The target is a recombinase family protein from Paracoccus, possibly a single domain of it.

Target sequence: MTHFVIYTRIGFEDQGQPDLSPAAQMRDIDFLLQNYETEPVVIARHADQFVPEGEALTGIQTALTICRKHFAKLLVARLDRLPVAQLGYAPFFADPSVDLRVAVLPHATKTELSIHARLQAQERAFHARQAAINVETRAAKGRCRAFATETEDAQTADQVTQIVLPMRQRGATLRDIASALNRAGLMTSSGTAWRPAQVSRLLQLMK

Starting minibinder: DEFSPYSLMFELFRAFYRFLRRRGLRRLSEEFLEAMLELLDEFETEGDDPEAFREGFLAIFRKFYREA

The predicted pose of the binder on its target:
Amino acid sequence: MTHFVIYTRIGFEDQGQPDLSPAAQMRDIDFLLQNYETEPVVIARHADQFVPEGEALTGIQTALTICRKHFAKLLVARLDRLPVAQLGYAPFFADPSVDLRVAVLPHATKTELSIHARLQAQERAFHARQAAINVETRAAKGRCRAFATETEDAQTADQVTQIVLPMRQRGATLRDIASALNRAGLMTSSGTAWRPAQVSRLLQLMK
Amino acid sequence: DEFSPYSLMFELFRAFYRFLRRRGLRRLSEEFLEAMLELLDEFETEGDDPEAFREGFLAIFRKFYREA
Repeated sequence: MTHFVIYTRIGFEDQGQPDLSPAAQMRDIDFLLQNYETEPVVIARHADQFVPEGEALTGIQTALTICRKHFAKLLVARLDRLPVAQLGYAPFFADPSVDLRVAVLPHATKTELSIHARLQAQERAFHARQAAINVETRAAKGRCRAFATETEDAQTADQVTQIVLPMRQRGATLRDIASALNRAGLMTSSGTAWRPAQVSRLLQLMK
Repeated sequence: DEFSPYSLMFELFRAFYRFLRRRGLRRLSEEFLEAMLELLDEFETEGDDPEAFREGFLAIFRKFYREA
């Protein structure tokens, strides 16, 4: 007989992700338990749902206490359901009294799960940095759109920006950019062809 | 642009780590794991040089592949 403590977690950042709902987590967990080699016995179920930043995660703390006391396996649906940002890695991976299982990685060792968790954290950090860069790009695009909407519609401003930014990042000349805009059939607000001077003014506004 | 190198890095890590264990190369598998943990500790804080992280990962993988 193998004893399990089930832990689920959903935070505000997880809303709108159907694979992370408490029901989806339980489906993944039930699939592992139905296929477990020995008879599984669930001795406790604990959850942390929408716990505000800074408040204690009593669900995971209780689950860990029960696992240590009863020599039960800690079972989560997915690795990212462990609150490592709040508690660190040690309670889950360095504590020999905690026997971690992840339902969607049923054959992964605790060592492999440790590496996976750290790689996922690196991926999240990279995506957060990329999202910050994208916000600044969007702000620059919005400043370009504001310039255009004094005299033009917003759809035209988006089309112009989508041509101009990649070409400038490649080091294209103002003349090359003006030519690309004209080949795309885009016009200035006065209905004339783009010239290098107008591209230069546009680029200055996009700073 | 939808490419996620971290998913590939995990699968490469897992495949090679399991290969070493299946071959009975226990000491080599432990050294490989420790090298990966040291790399992760080095880059843990900000996610600000994913190219250097990827290159460090591949350098470790190539080193231990050669030794296997």

All structures and binding effects here are computed rather than measured, and they may be mistaken.

The first variant makes Phe43→Ser and Glu44→Pro in the binder's second helix, and predicted binding is improved. Phe43's backbone hydrogen bond to target Gln122 and Glu44's salt bridge with target Arg118 both disappear, and the new residues only graze Gln122. Elsewhere, binder Met9 settles against target Leu119 and binder Asp41 against Arg118, while binder Asp48 stops packing on target Arg129. A small shift in how the helices sit may outweigh the lost polar bonds. Both edits enter the current lead.

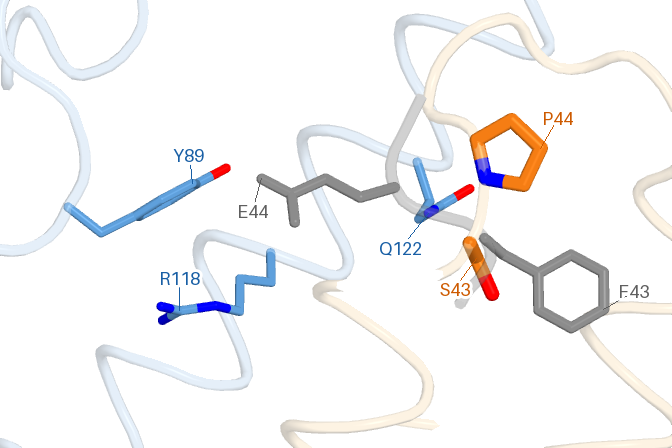
Phe43→Ser and Glu44→Pro near target Arg118 and Gln122, with old side chains in gray, new ones in orange and target residues in blue. Only one of the repeated predictions is pictured each time, with dashes for its possible hydrogen bonds; only those that persist from model to model count as bonds in the text.

Tyr6→Arg, Arg18→Glu and Asp41→Pro together are predicted to diminish binding sharply, and no reliable complex emerges. In the current lead, Tyr6 lies against target Gln122 and Glu123, Arg18 bonds to target Glu112 and the His107 backbone, and Asp41 pairs with target Arg118. The variant removes an aromatic ring, puts an acid opposite an acid and replaces a salt bridge partner with a helix-breaking proline. Any of these could be responsible, and none is kept.

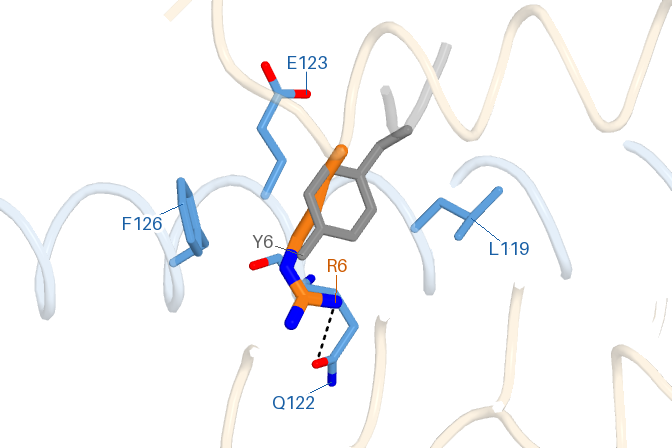
Tyr6→Arg, with target Leu119, Gln122, Glu123 and Phe126.

With Phe13→Leu and Leu33→Thr, predicted binding is essentially unchanged. In the first helix, Leu13 holds on to target Ile115 and exchanges target Glu112 for His116. In the second, Thr33 keeps Ile115 but loses target Thr111. Binder Pro5 and Tyr6 gain contacts as Met9 and Phe10 shed some. Smaller side chains seem tolerable here while they still cover Ile115, but the current lead stays.

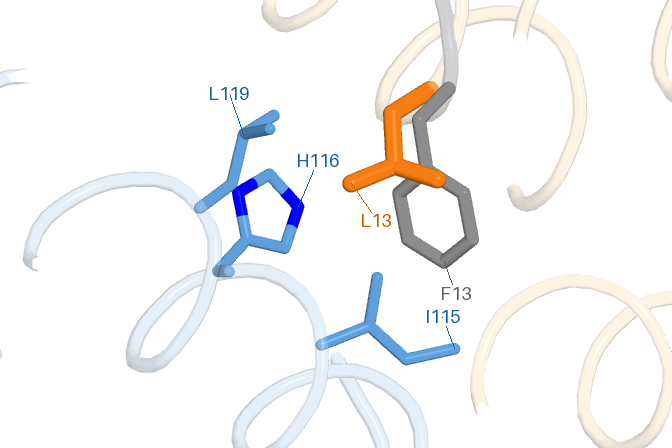
Phe13→Leu near target Ile115, His116 and Leu119, with the old binder laid onto the new pose.

A variant carrying Arg14→Gln, Tyr17→Ser and Leu37→Ile is level with the current lead by the score. Gln14 gives up Arg14's packing on target Glu112, Ser17 meets Glu112 where Tyr17 met target Thr111, and Ile37 retains target Ile115 but not Arg118. New contacts from binder Pro5 and Tyr6 to target Phe126 may offset these losses. The edits are not carried forward.

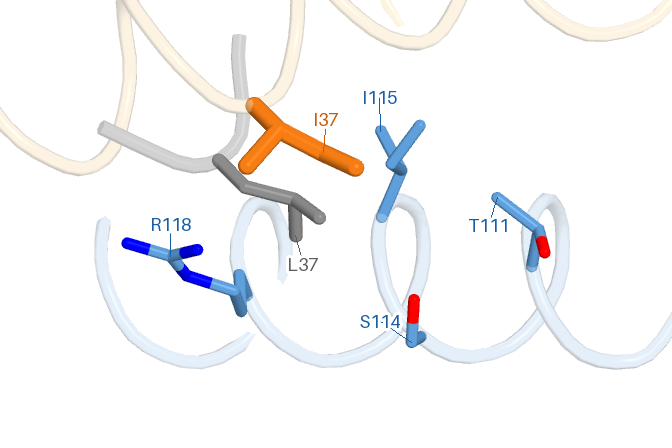
Leu37→Ile beside target Ser114, Ile115 and Arg118.

Combining Leu33→Asn with the loop edit Asp48→Trp gives a variant that is inferior by the score. Asn33 touches target Thr111 but no longer Ile115. Trp48 trades a salt bridge with target Arg129 for a hydrogen bond to target Gln122 and packing on Phe126. Since the Thr33 variant kept Ile115 and held level, uncovering that hydrophobic side chain is a plausible cost, as is the lost charge pair. Both edits are dropped.

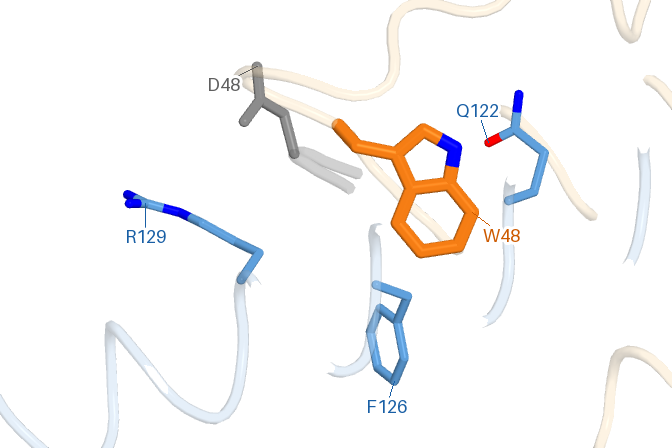
Asp48→Trp among target Gln122, Phe126 and Arg129.

Ser7→Glu, a single edit in the first helix, is predicted to boost binding. Ser7 has no consistent contact with the target, whereas the longer glutamate reaches target His116 and forms a hydrogen bond. Histidine can donate such a bond to a carboxylate, and no other contact changes, so this is the likely source of the gain. Glu7 joins the current lead.

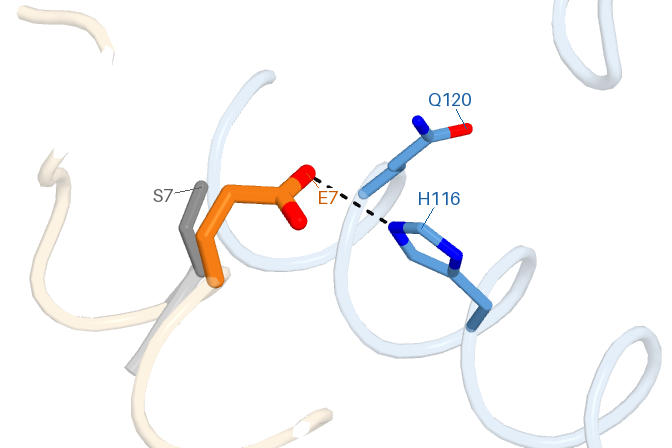
Ser7→Glu, with target His116 and Gln120.

Leu37→Ala is also made alone, and predicted binding is greatly reduced. Leu37 rests on target Ile115 and Arg118, while alanine's methyl group hardly reaches Ile115. Added packing from binder Phe10 and Tyr17 does not compensate. Taken with the tolerated isoleucine, this suggests that position 37 needs enough bulk to span the gap to the target helix. Leucine is retained.

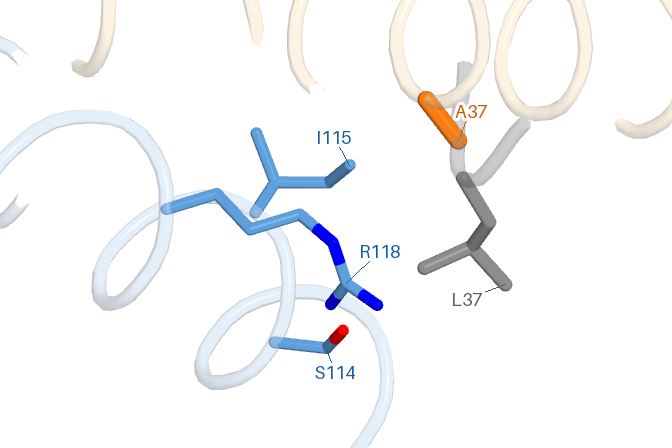
Leu37→Ala opposite target Ser114, Ile115 and Arg118.

The pair Met9→Asn and Ala52→Glu is far inferior by the score and yields no trustworthy binding pose. Met9 lies on target Leu119, a hydrophobic partner poorly suited to a short polar amide. Ala52, in the third helix, has no regular target contact, so glutamate there might act through the binder's own fold. The two effects cannot be separated, and the current lead is unaltered.

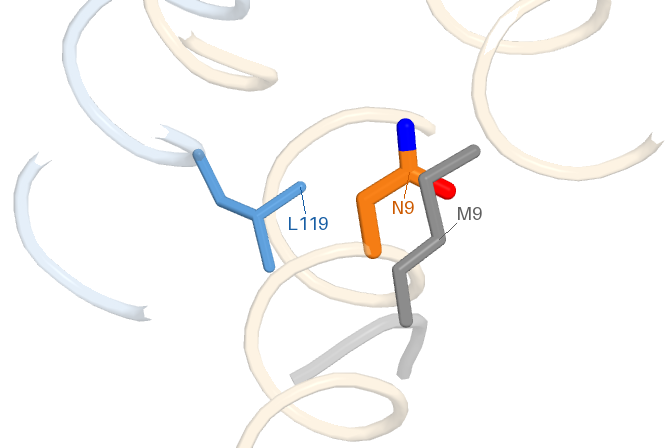
Met9→Asn near target Leu119, with the variant laid onto the earlier design's pose.

Under Tyr6→Lys and Phe10→Thr, predicted binding is severely reduced, and the binder cannot be placed with confidence. These rings sit one turn apart on the first helix, Tyr6 against target Gln122 and Glu123, and Phe10 against target Glu112 and His116. A flexible lysine and a small threonine probably cannot replace their broad surfaces. Both variants that put a positive charge at position 6 fare badly despite nearby Glu123, although neither tests it alone. The rings stay.

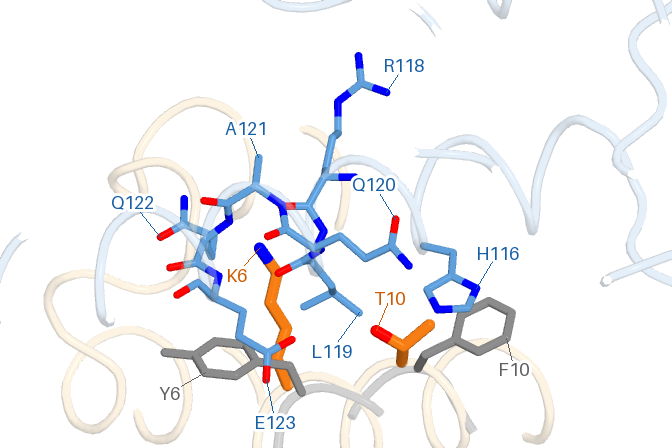
Tyr6→Lys and Phe10→Thr along target His116, Leu119, Gln122 and Glu123, with the variant laid onto the earlier design's pose.

Leu33→Tyr with Pro44→Ala is superior by the score. Tyr33 preserves leucine's contacts with target Thr111 and Ile115, and adds both packing and a hydrogen bond at target Ser114. A ring tipped with a hydroxyl suits this mix of hydrophobic and small polar residues. Ala44, like proline, only brushes target Gln122, though it may be kinder to the helix. The contacts point to tyrosine without isolating it, and both edits pass into the current lead.

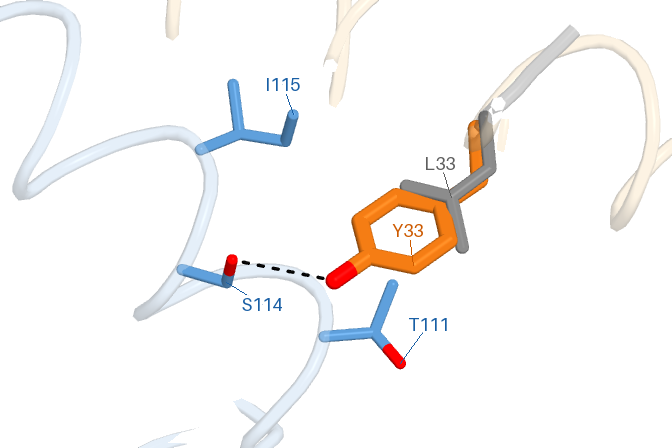
Leu33→Tyr against target Thr111, Ser114 and Ile115.

Tyr17→Ser and Ser43→Phe, the latter restoring the starting residue, are together predicted to diminish binding. Ser17 loses target Thr111 and scarcely meets Glu112, while Phe43 recovers its backbone hydrogen bond to target Gln122. The binder shifts, taking Met9 off target Leu119 and moving Phe10 from target Glu112 and His116 to Leu119 and Gln120. Ser17 was tolerated in an earlier combination, so suspicion leans toward Phe43. Neither edit is adopted.

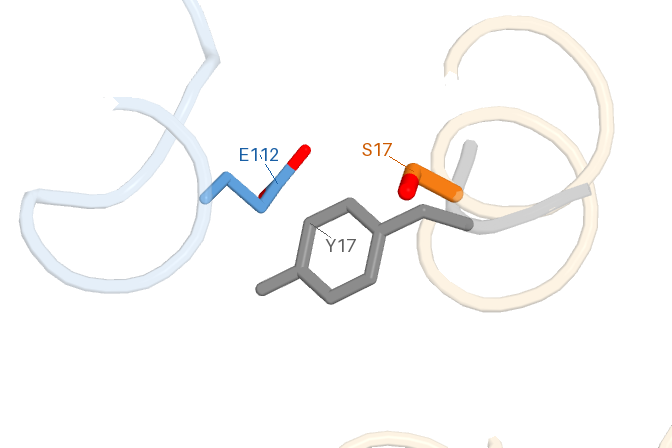
Tyr17→Ser near target Glu112, with the old binder laid onto the new pose.

The variant with Phe13→Thr and Phe53→Trp is inferior by the score, by a wide margin, and has no dependable pose. Phe13 covers target Glu112 and Ile115, and Phe53 reaches from the third helix to target Leu119 and Gln122. Threonine is smaller and more polar than the leucine tolerated at 13, and tryptophan may crowd the interface or the binder's core. Both phenylalanines remain.

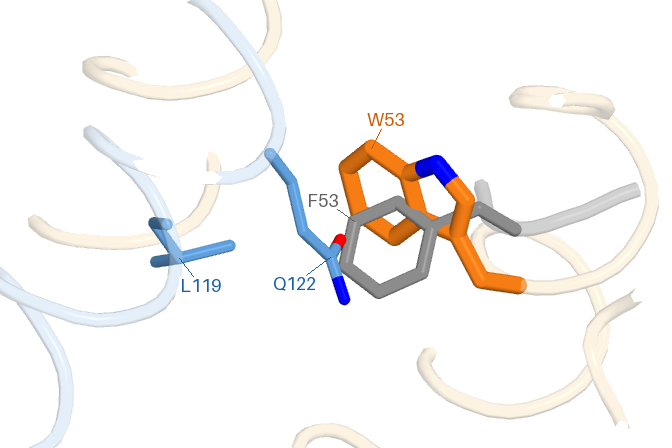
Phe53→Trp beside target Leu119 and Gln122.

Leu40→Ile leaves predicted binding about the same. Either isomer contacts target Ile115, Arg118 and Leu119 from the second helix. Binder Ser43 gains a hydrogen bond to target Gln122, and binder Met9 loses Leu119. This central site appears to accept either branching pattern at the same size, and the current lead keeps leucine.

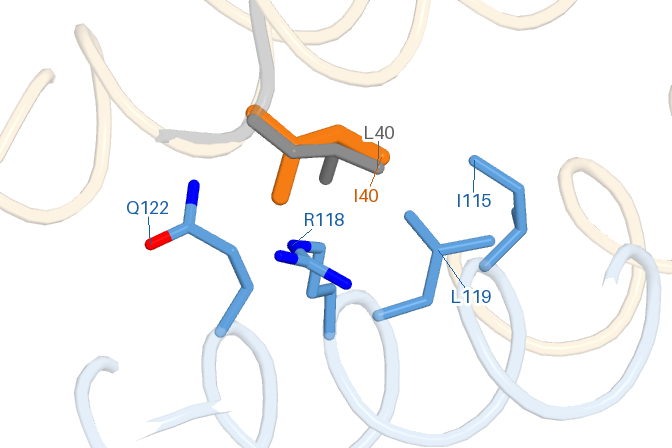
Leu40→Ile against target Ile115, Arg118 and Leu119, with the old binder laid onto the new pose.

Predicted binding is reduced by Leu37→Met. Methionine reaches the same target residues, Ile115 and Arg118, so its direct contacts do not explain the drop. Neighboring binder Tyr33 loses its packing on target Ser114, which may matter more than a new backbone hydrogen bond from binder Asp48 to target Arg129. Bulk alone is evidently not enough at 37, and the edit is discarded.

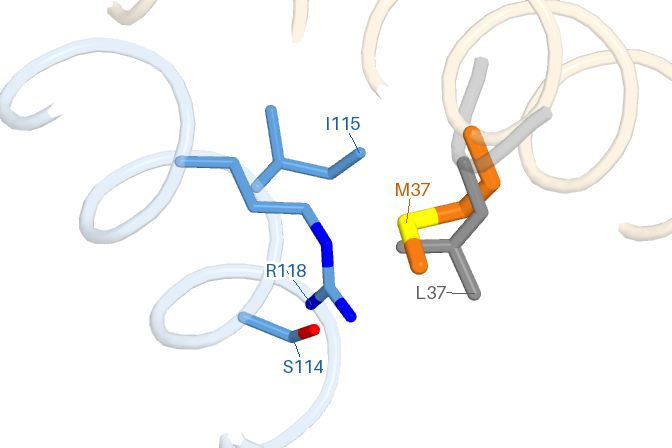
Leu37→Met, with target Ser114, Ile115 and Arg118.

Glu7→Asp, Tyr17→Leu and Leu37→Arg in combination are predicted to boost binding. Asp7 loses the hydrogen bond to target His116 and sits near the like-charged target Glu123. Leu17 only skims target Thr111 and Glu112. Arg37 leaves target Ile115 and lies along Arg118, again bringing like charges together. Binder Met36 now packs on Ile115, perhaps taking over part of leucine's role, and arginine supplies length that alanine lacked. Still, the contacts account poorly for the gain, and no single edit can claim it. All three become part of the current lead.

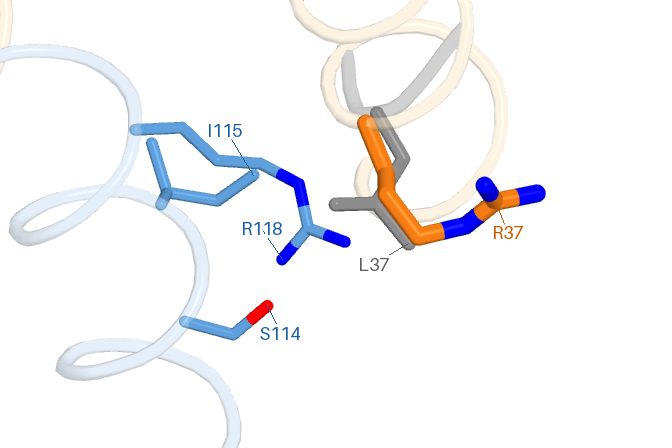
Leu37→Arg alongside target Ser114, Ile115 and Arg118.

For Glu38→Ala and Glu42→Arg, predicted binding is effectively unchanged. Neither of these second-helix positions makes a lasting target contact before or after. The binder becomes less negative, apparently too far from the interface to matter, and the current lead stands.

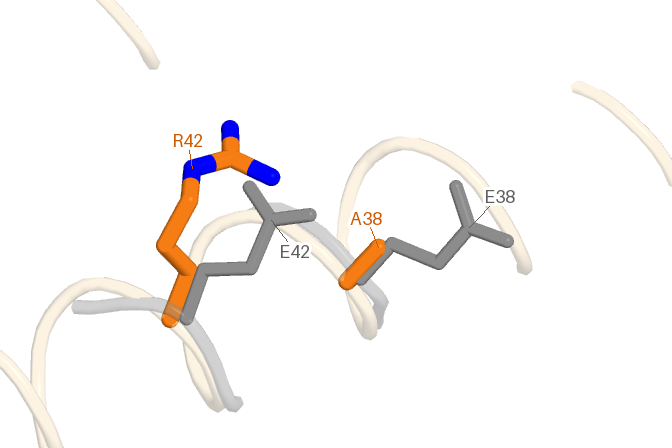
Glu38→Ala and Glu42→Arg, with no target residue close enough to be drawn.

Phe16→Leu and Gly47→Gln are neither superior nor inferior by the score. Position 16, in the first helix, stays clear of the target, while Gln47 in the loop makes a marginal contact with target Arg129 that glycine lacked. The pose moves and binder Met36 comes off target Ile115, with no evident net cost, so that contact may not be essential. These edits are left out.

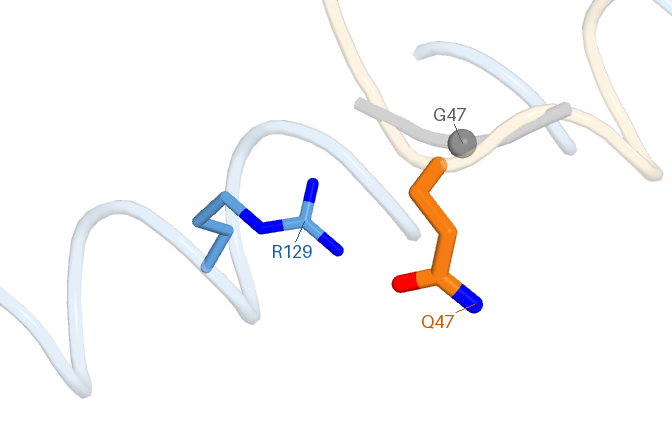
Gly47→Gln near target Arg129, with the old binder laid onto the new pose.

Arg18→Lys with Arg21→Ile is predicted to diminish binding greatly. Arg18 forms a salt bridge with target Glu112 and a hydrogen bond to the backbone of target His107, in a loop. Lysine keeps the charge but makes neither bond. Arg21 only grazes target Thr111, and isoleucine loses even that. The likelier cause is the loss of Arg18's guanidinium group, which can donate hydrogen bonds to several partners at once, though the edit is not tested alone. Both arginines are kept.

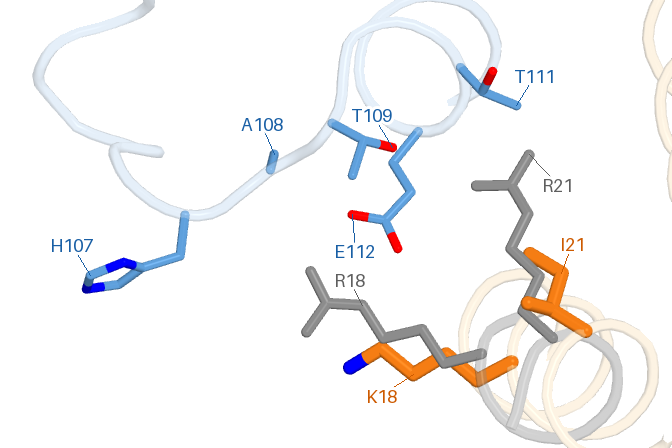
Arg18→Lys and Arg21→Ile near target His107, Thr111 and Glu112.

The best design overall is the current lead, carrying Ser7→Asp, Tyr17→Leu, Leu33→Tyr, Leu37→Arg, Phe43→Ser and Glu44→Ala relative to the start. It is far superior to the starting design by the score, and its interface is modelled with confidence.

Final sequence: DEFSPYDLMFELFRAFLRFLRRRGLRRLSEEFYEAMRELLDESATEGDDPEAFREGFLAIFRKFYREA

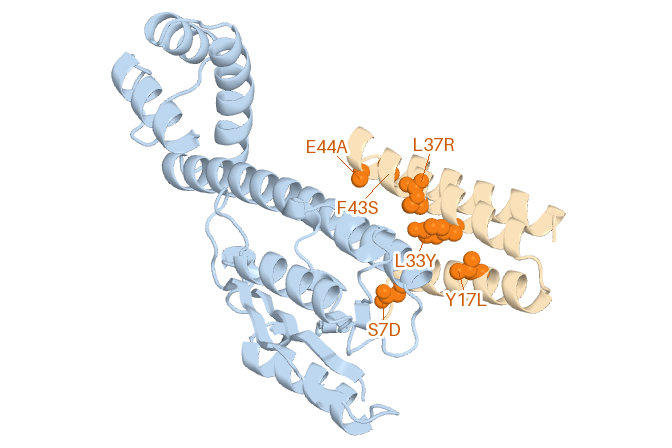
The whole final complex, with the target in pale blue, the binder in pale orange and side chains that differ from the start as orange spheres.

The predictions favor a binder that covers the target helix from Thr111 to Phe126, with hydrophobic side chains gathered around target Ile115 and Leu119. Binder Met9, Phe10, Phe13, Leu40 and Phe53 supply that center, while Tyr6 lies on target Gln122 and Glu123 and Pro50 on target Phe126. Leucine is tolerated at binder position 13 and isoleucine at 40. Position 33 appears best served by tyrosine, which both covers target Ile115 and bonds to Ser114. Position 37 needs a sizeable side chain, with leucine, isoleucine and, in combination, arginine all accommodated.

Around this center, the favored designs keep binder Arg18 for target Glu112 and the His107 backbone, and binder Asp41 for target Arg118. They also have an acid at binder position 7, where glutamate helps on its own, and small residues at 43 and 44. Binder positions 16, 38, 42 and 47 look permissive.

The clearest edits to avoid are alanine and, less severely, methionine at 37. On the evidence of combined edits, the predictions also disfavor polar or charged replacements at 6, 9, 10 and 13, asparagine at 33, proline at 41, tryptophan at 53, and giving up arginine at 18, even for lysine.